The surface that the binder covers on this target, a CULT domain-containing protein from unclassified Gammaproteobacteria, is made of strands and neighbouring loops, with aromatic side chains set among polar and acidic ones. The binder is a 70-residue helical minibinder. All structures and changes in binding described here are predictions, with nothing measured.

Target: MDTVIPCYWFDTTGNPDAVAKVREHEADIDRGKKIRCRSCEHIVTDDGQRIAVDNSHSHHKTNPNGVEYHFQCFGQAPGCDAYGVATAEHTWFTGYRWQIAVCNSCGEHLGWYFRGEASFYGLITARLIQDAERPG

Starting binder: NEKEKEKREKVLKTIARQVPELIKERLKDDEEERKELEKLLKELKEAKDDEEKFQEIANKIFKFFKKFLQ

In silico complex, binder last:
């Protein structure tokens, strides 16, 4: 079952086992927990945008030059811009073309915009600030 | 027009951020590609008021990005 998992499965509102601490993990997805560019702290997306692609939210991929990336998938990333002509060359997701995606404030390379049937952003985890310990 | 000039400025900002980092990661092993990328960046800056030329050069730089920043 190679289903793109809608982000509501992170939410657990439809999950009968709400006794798990899913609420602690999912409280950040009420659109409120911000995800920022590590270089300039610009808000680029939020927890409510997390999705799974190919049955995984997180991916580990290697480019043609041997550079390894750990990235996470997001449906929308309003703080990112995608640049260049979208290409299928070496795409990690069959049926998708990709463009580089950068912080639209400082230009830091944050990942890729994958254009296809259900377009999404792959954002490099090491280049984000994720507020998992945010007090508020 | 002003919208297209603003777009070119954002593209230039992105490229100017990324080119030095790409060169740093590749400078040890590929002098010819480093020189070409440095030349393209210089030409891009000089072409910021010529939309057709700017786009042509930016596309060449984005081919480097596709090769190395995927």
């Amino acid at each position: 079952m190679d289903t793109v998992i809608p982000c509501y499965w992170f939410d657990t509102t439809g999950n009968p086992d709400a006794v798990a601490k899913v609420r602690e993990h999912e409280a950040d997805i009420d659109r409120g927990k911000k995800i920022r560019c590590r270089s300039c702290e610009h808000i680029v997306t939020d927890d409510g945008q997390r999705i799974a692609v190919d049955n995984s939210h997180s991916h580990h991929k290697t480019n043609p030059n041997g550079v390894e990336y750990h990235f996470q998938c997001f449906g929308q990333a309003p703080g990112c811009d995608a640049y260049g002509v979208a290409t299928a060359e070496h795409t990690w997701f069959t049926g998708y073309r990709w463009q580089i995606a950068v912080c639209n404030s400082c230009g830091e390379h944050l990942g890729w915009y994958f254009r296809g049937e259900a377009s999404f952003y792959g954002l490099i985890t090491a280049r984000l600030i994720q507020d998992a310990e945010r007090p508020g | 027009n002003e919208k297209e000039k603003e777009k070119r400025e954002k593209v230039l900002k992105t490229i100017a951020r990324q080119v030095p980092e790409l060169i740093k990661e590749r400078l040890k092993d590929d002098e010819e590609e480093r020189k070409e990328l440095e030349k393209l960046l210089k030409e891009l800056k000089e072409a910021k008021d010529d939309e057709e030329k700017f786009q042509e050069i930016a596309n060449k730089i984005f081919k480097f990005f596709k090769k190395f920043l995927q």

At the start, binder helix 1 runs past target Asp81, Tyr83 and the loop from Ser105 to His109. Helix 3 and the binder's tail reach target Ile100, Trp98 and their neighbours. Each mutant is built on the incumbent, the best design so far, and compared with it.

## Mutant 1: positions 10, 13 and 68

Versus the incumbent, a binder with glutamate in place of Lys10, leucine in place of Lys13 and asparagine in place of Phe68 is predicted to bind worse. Lys10 forms a salt bridge with target Asp81, Lys13 hydrogen-bonds to the backbone of target Ser105, and Phe68 only grazes the target. The mutant cannot be placed reliably, but glutamate would plausibly repel Asp81, and leucine has no side-chain donor.

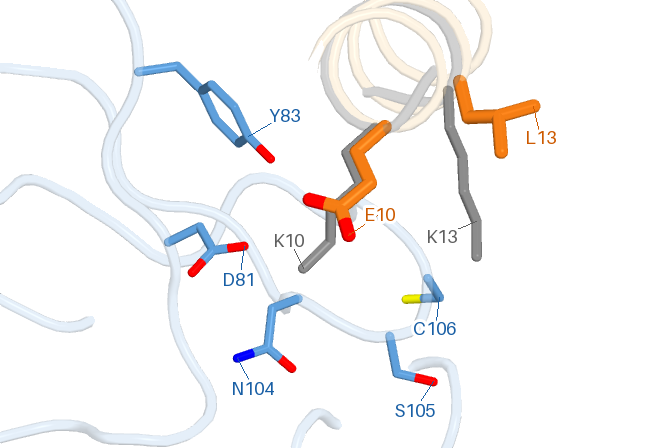
Leucine in place of Lys13 and glutamate in place of Lys10, laid onto the earlier pose near target Asp81 and Ser105, with old side chains gray, new ones orange and target residues blue. Dashes in these pictures mark polar contacts in a single prediction; only those that persist from model to model count as bonds in the text.

## Mutant 2: positions 21, 65 and 69

With histidine in place of Glu21, proline in place of Phe65 and methionine in place of Leu69, the binder is expected to associate less readily. Glu21 has no lasting contact, Phe65 rests against target Ile100, and the Leu69 backbone hydrogen-bonds to target His109 and Trp112. No dependable pose emerges. Proline may disrupt helix 3, though its effect is not isolated.

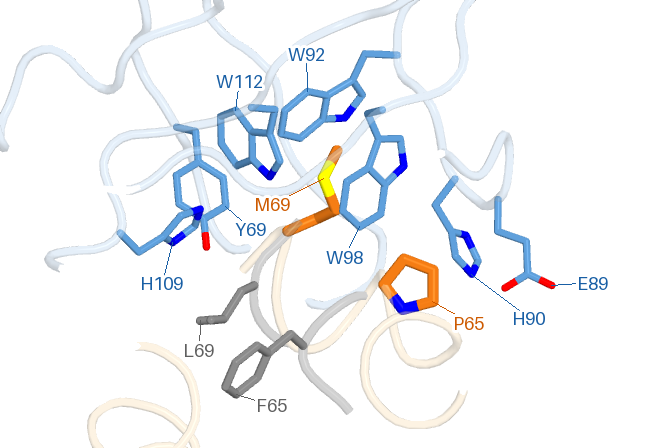
Methionine in place of Leu69 and proline in place of Phe65, with target Trp98, His109 and Trp112.

## Mutant 3: position 18

For asparagine in place of Gln18, the predicted result is a large gain in binding. Glutamine hydrogen-bonds to the backbone of target Gly107 and leans on His109. Asparagine, one methylene shorter, hydrogen-bonds to the backbone of both, while binder Phe62 loses contact with target Gly84. The shorter amide probably fits this loop better. Asn18 is carried forward.

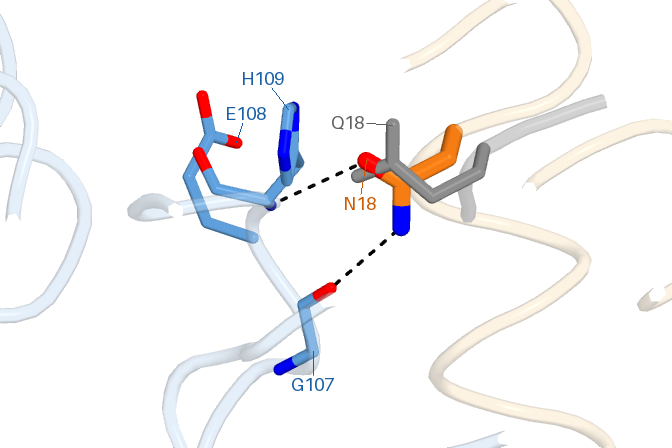
Asparagine in place of Gln18, beside target Gly107, Glu108 and His109.

## Mutant 4: positions 14 and 17

If asparagine is put in place of Thr14 and lysine in place of Arg17, binding is predicted to be much poorer. Thr14 nestles against target Tyr83 and Val102, while Arg17 lies along target Cys106 to Glu108 and pairs with the glutamate. The new pose is uncertain. Losing threonine's methyl group or arginine's flat guanidinium could each weaken the packing.

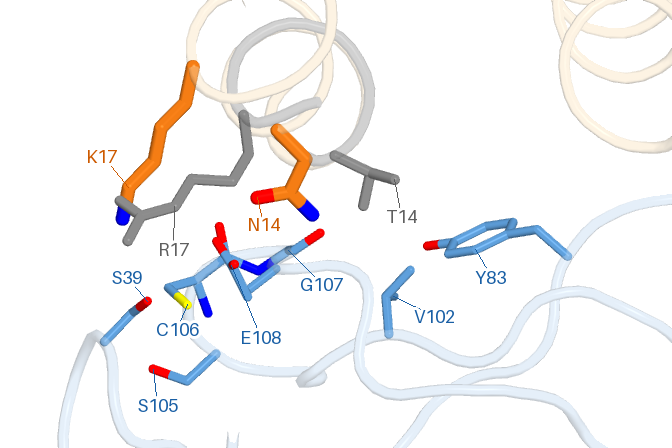
Asparagine in place of Thr14 and lysine in place of Arg17, laid onto the earlier pose near target Tyr83, Val102 and Glu108.

## Mutant 5: positions 13 and 69

Phenylalanine in place of Lys13, with threonine in place of Leu69, leaves a far weaker predicted binder. Lys13 bonds to the target Ser105 backbone and touches Cys106; Leu69 lies against target His109 besides making its backbone bonds. With no trustworthy pose, the lost donor at 13 and the smaller side chain at 69 are only possible causes.

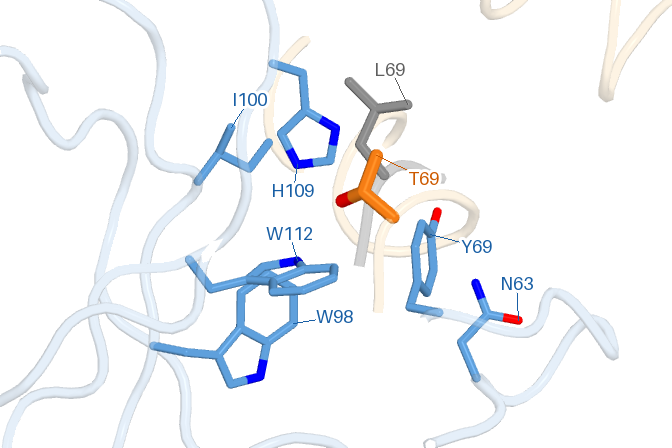
Threonine in place of Leu69, with target Ile100, His109 and Trp112.

## Mutant 6: positions 10 and 17

Against the incumbent, the mutant with threonine in place of Lys10 and lysine in place of Arg17 loses heavily on predicted affinity. Thr10 touches target Tyr83 but gives up the Asp81 salt bridge, and binder Thr14 loses Tyr83. Lys17 keeps the bridge to target Glu108 and hydrogen-bonds to Ser39, but leaves Cys106. Keeping the charge at 17 is not enough here, though either mutation could be responsible.

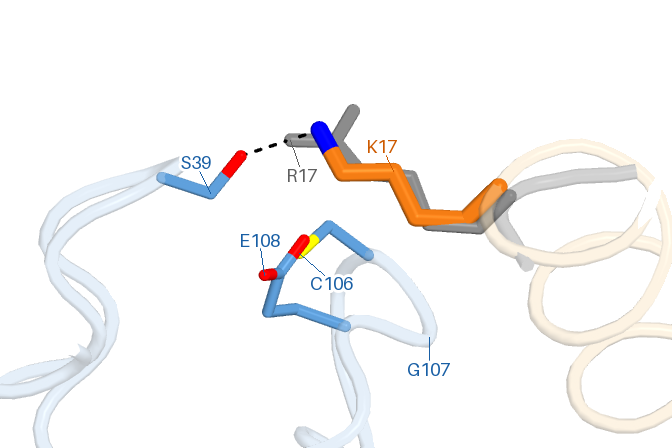
Lysine in place of Arg17, with target Ser39, Cys106 and Glu108.

## Mutant 7: position 69

Versus the incumbent, the binder with isoleucine in place of Leu69 is predicted to bind far worse. It still touches target His109, but its backbone bonds to His109 and Trp112 give way to bonding with target Tyr69, and binder Gln70 no longer packs against target Asn63. As the two side chains are isomers, shape is the likely cause: branching next to the backbone may reposition the tail.

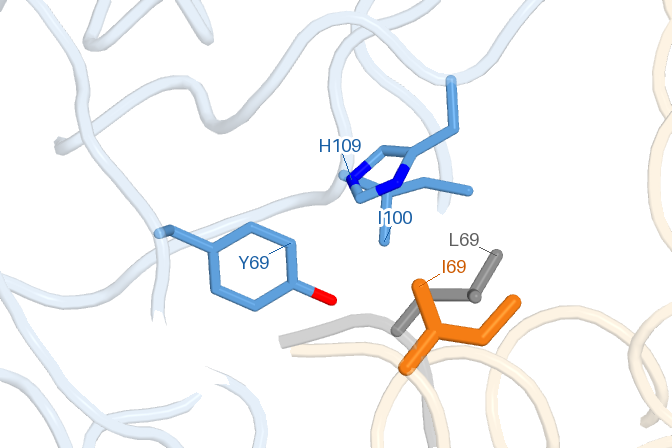
Isoleucine in place of Leu69, with target Tyr69, Ile100 and His109.

## Mutant 8: positions 13, 21 and 66

Carrying asparagine in place of Lys13, aspartate in place of Glu21 and isoleucine in place of Lys66, the binder is expected to associate less readily. Asn13 loses the bond to target Ser105, and Asp21 lacks the salt bridge to target Arg127 that Glu21 shows in this comparison. Ile66 stays against target Thr87 and Trp98 but drops the bond to the Val85 backbone. Binder Phe62 gains target Ile100, yet the shorter side chains seem to cost more.

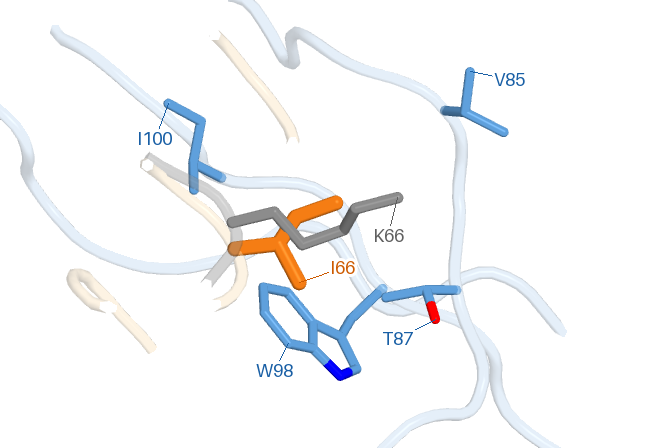
Isoleucine in place of Lys66, with target Val85, Thr87 and Trp98.

## Mutant 9: positions 10 and 68

For arginine in place of Lys10 and tyrosine in place of Phe68, the computed result is a gain in binding. Arg10 keeps the salt bridge to target Asp81 and also packs against Asn104, while Tyr68 remains peripheral. Binder Phe62 regains target Gly84, and Asn18 loses its bond to target His109. Arginine's broader contact is a plausible explanation, though untested alone. Both mutations are kept.

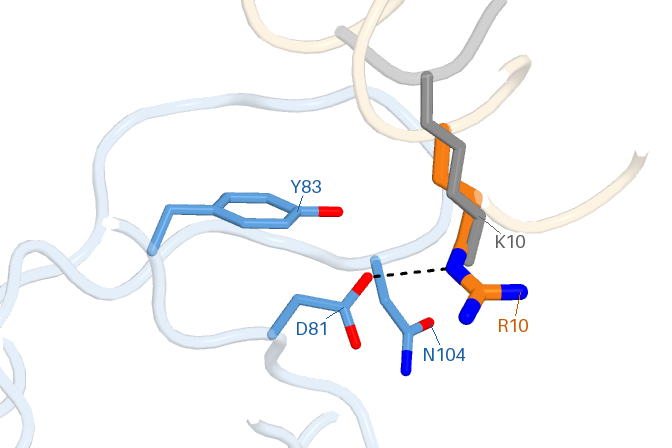
Arginine in place of Lys10, with target Asp81, Tyr83 and Asn104.

## Mutant 10: positions 59 and 66

If glutamate is put in place of Asn59 and methionine in place of Lys66, binding is predicted to improve. Position 59 loses its contact with target Tyr8, and binder Phe62 leaves target Gly84. Lys66 lies on target Thr87 and Trp98, whereas Met66 spreads across Gly84, Trp98, Gln99 and Ile100. A flexible, uncharged chain probably suits this largely nonpolar patch. The pair enters the incumbent.

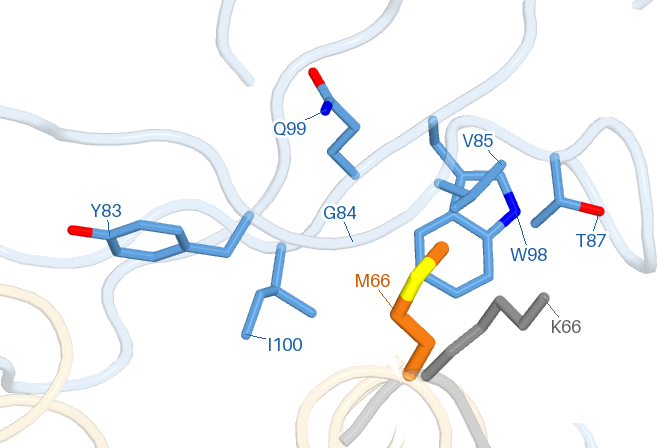
Methionine in place of Lys66, with target Gly84, Trp98, Gln99 and Ile100.

## Mutant 11: positions 18 and 70

Tyrosine in place of Asn18, with serine in place of Gln70, leaves a weaker predicted binder. Tyr18 trades the bond to target Gly107 for bonds and packing with Glu108 and His109. Gln70 hydrogen-bonds to target Asn63, Tyr69 and His90 and sits against Trp92 and Trp98; serine retains only Trp98. Binder Thr14 and Leu69 also lose contacts. The emptied aromatic site may outweigh whatever tyrosine adds.

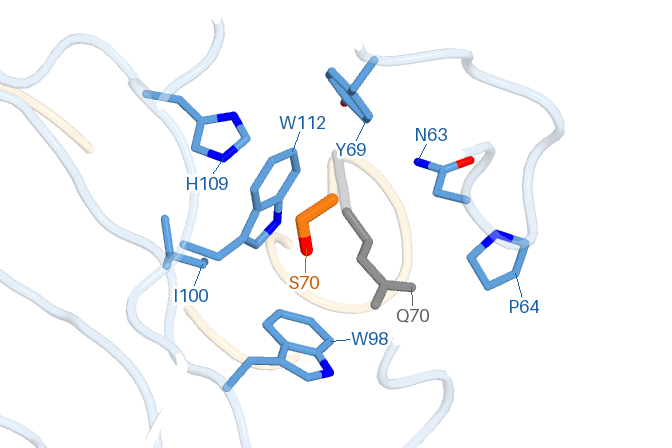
Serine in place of Gln70, with target Asn63, Tyr69 and Trp98.

## Mutant 12: positions 13, 21 and 26

Against the incumbent, the mutant with arginine in place of Lys13, lysine in place of Glu21 and methionine in place of Arg26 wins on predicted affinity. Arg13 preserves the bond to target Ser105, though not the Cys106 contact. Lys21 forms a salt bridge with target Glu108, where Glu21 has no stable partner here. Met26 settles against target Asn65, whereas Arg26 only brushes the target. Either new contact could help, and all three mutations are carried forward.

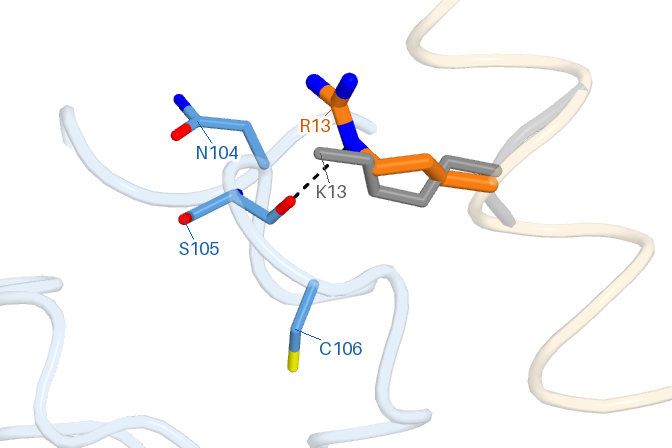
Arginine in place of Lys13, with target Asn104, Ser105 and Cys106.

## Mutant 13: positions 11, 62 and 68

Versus the incumbent, a binder with isoleucine in place of Val11, serine in place of Phe62 and alanine in place of Tyr68 is predicted to bind much worse. Val11 and Phe62 both pack against target Tyr83. Ser62 still touches it, but Ile11 hardly does, and position 68 stays marginal. Binder Thr14 loses the ring while Ala58 and Phe65 pick up contacts with Tyr83, suggesting a rearranged, poorer fit.

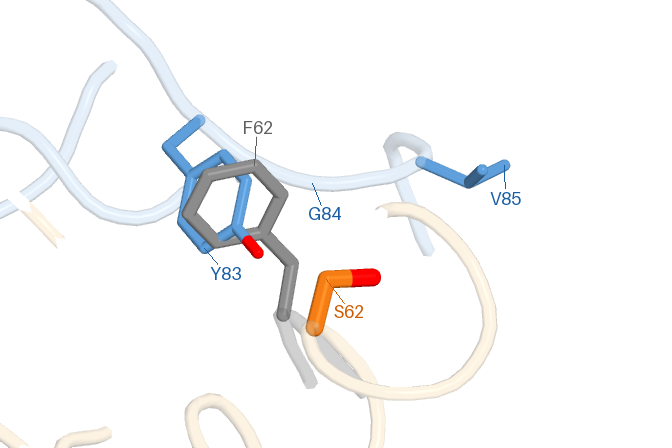
Serine in place of Phe62, with target Tyr83, Gly84 and Val85.

## Mutant 14: positions 20 and 63

With lysine in place of Pro20 and glycine in place of Lys63, the binder is expected to associate far less readily. Neither position holds the target before or after, so direct contacts do not explain this. Elsewhere, binder Arg10, Val11 and Arg13 lose contacts with target Asn104, Tyr83 and Ser105, respectively, and Lys21 approaches the like-charged target Arg127. The helices may have changed shape or stability.

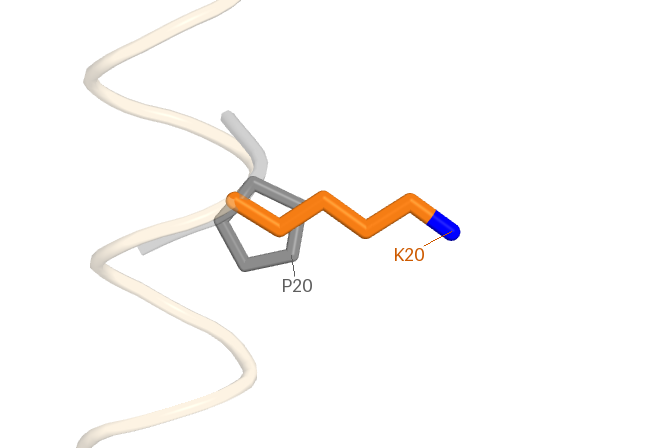
Lysine in place of Pro20, with the old binder laid onto the new pose and no target residue near enough to draw.

## Mutant 15: positions 14, 62 and 66

For glycine in place of Thr14, tyrosine in place of Phe62 and tryptophan in place of Met66, the predicted result is a large loss of binding. Gly14 gives up target Tyr83 and Val102, while Tyr62 keeps Tyr83 and adds Gly84. Trp66 touches target Val85, Thr87 and Trp98 but misses Gly84, Gln99 and Ile100. A gap at 14 and a rigid ring at 66 could both contribute.

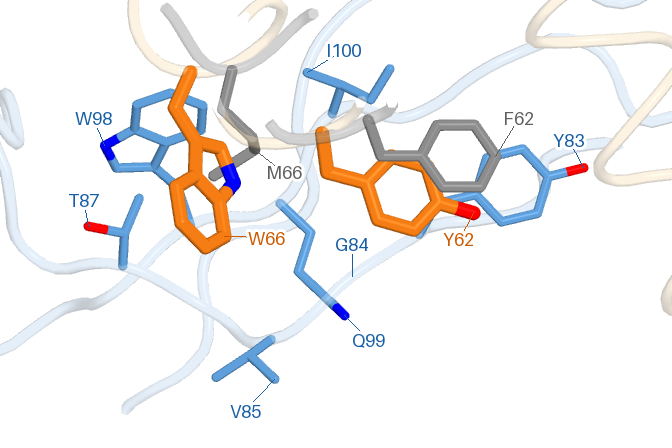
Tryptophan in place of Met66 and tyrosine in place of Phe62, with target Tyr83, Trp98 and Ile100.

## Mutant 16: positions 39, 53 and 65

If glutamine is put in place of Lys39, leucine in place of Lys53 and leucine in place of Phe65, predicted binding is comparable. Positions 39 and 53 stay clear of the target. Leu65 packs against target Ile100, which Phe65 now only skims. Binder Arg13 gains target Cys106 and Met66 loses target Gln99, so small shifts may cancel. The incumbent stays.

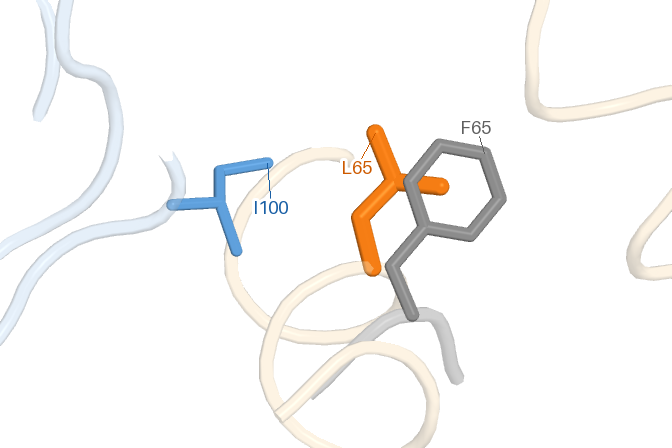
Leucine in place of Phe65, beside target Ile100.

## Mutant 17: positions 10 and 66

Asparagine in place of Arg10, with isoleucine in place of Met66, leaves a weaker predicted binder. Asn10 loses the salt bridge to target Asp81 and the packing against Asn104. Of methionine's broad patch, Ile66 retains only target Trp98. Both replacements seem to lack the reach of the originals.

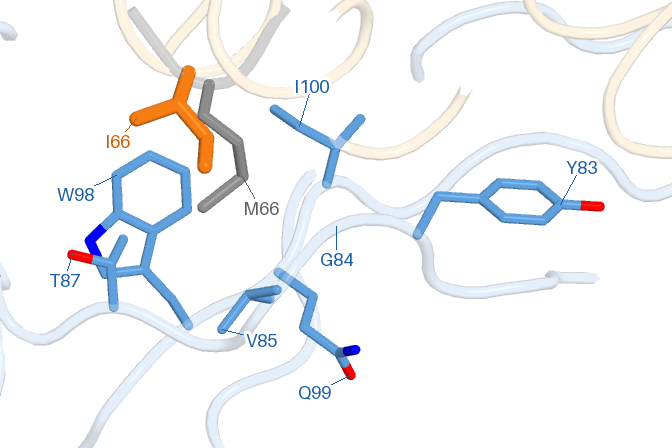
Isoleucine in place of Met66, with target Trp98, Gln99 and Ile100.

## The best design

Mutant 12 is the best overall, predicted to bind far better than the start, with a confidently modelled interface. It carries Arg10, Arg13, Asn18, Lys21, Met26, Glu59, Met66 and Tyr68.

Final binder: NEKEKEKRERVLRTIARNVPKLIKEMLKDDEEERKELEKLLKELKEAKDDEEKFQEIAEKIFKFFMKYLQ

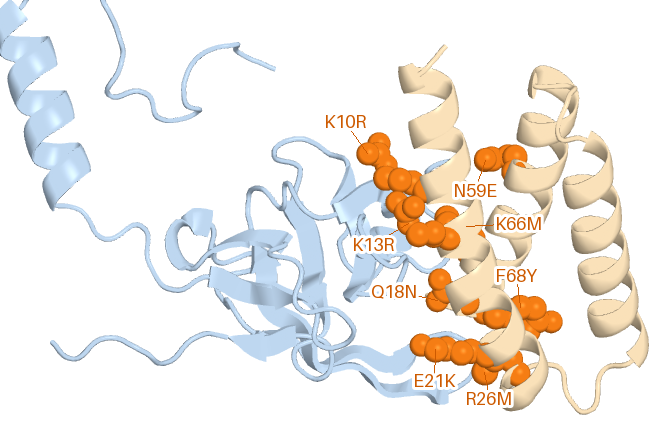
The final complex, with the target pale blue, the binder pale orange and side chains that differ from the start as orange spheres.

## What this target wants

Along binder helix 1, the predictions favor long, positive side chains: arginine at 10 for target Asp81, arginine at 13 for the Ser105 backbone, and arginine at 17 with lysine at 21 for Glu108. Asparagine at 18, facing the target Gly107 backbone, is the only gain traced to a single mutation.

Around target Tyr83, they favor keeping binder Val11, Thr14 and Phe62. Flexible methionine suits position 66, over target Trp98 and Ile100, and is also retained at 26, against target Asn65. In the tail, they favor leucine at 69 beside target His109 and glutamine at 70 among the target's aromatic rings.

The clearest thing to avoid is isoleucine at 69. Evidence from combined mutations also argues against short or acidic residues at 10, uncharged ones at 13, lysine at 17, isoleucine or tryptophan at 66, serine at 70, and new proline or glycine within the helices. Even positions away from the interface, such as 20 and 63, cannot be assumed free to change.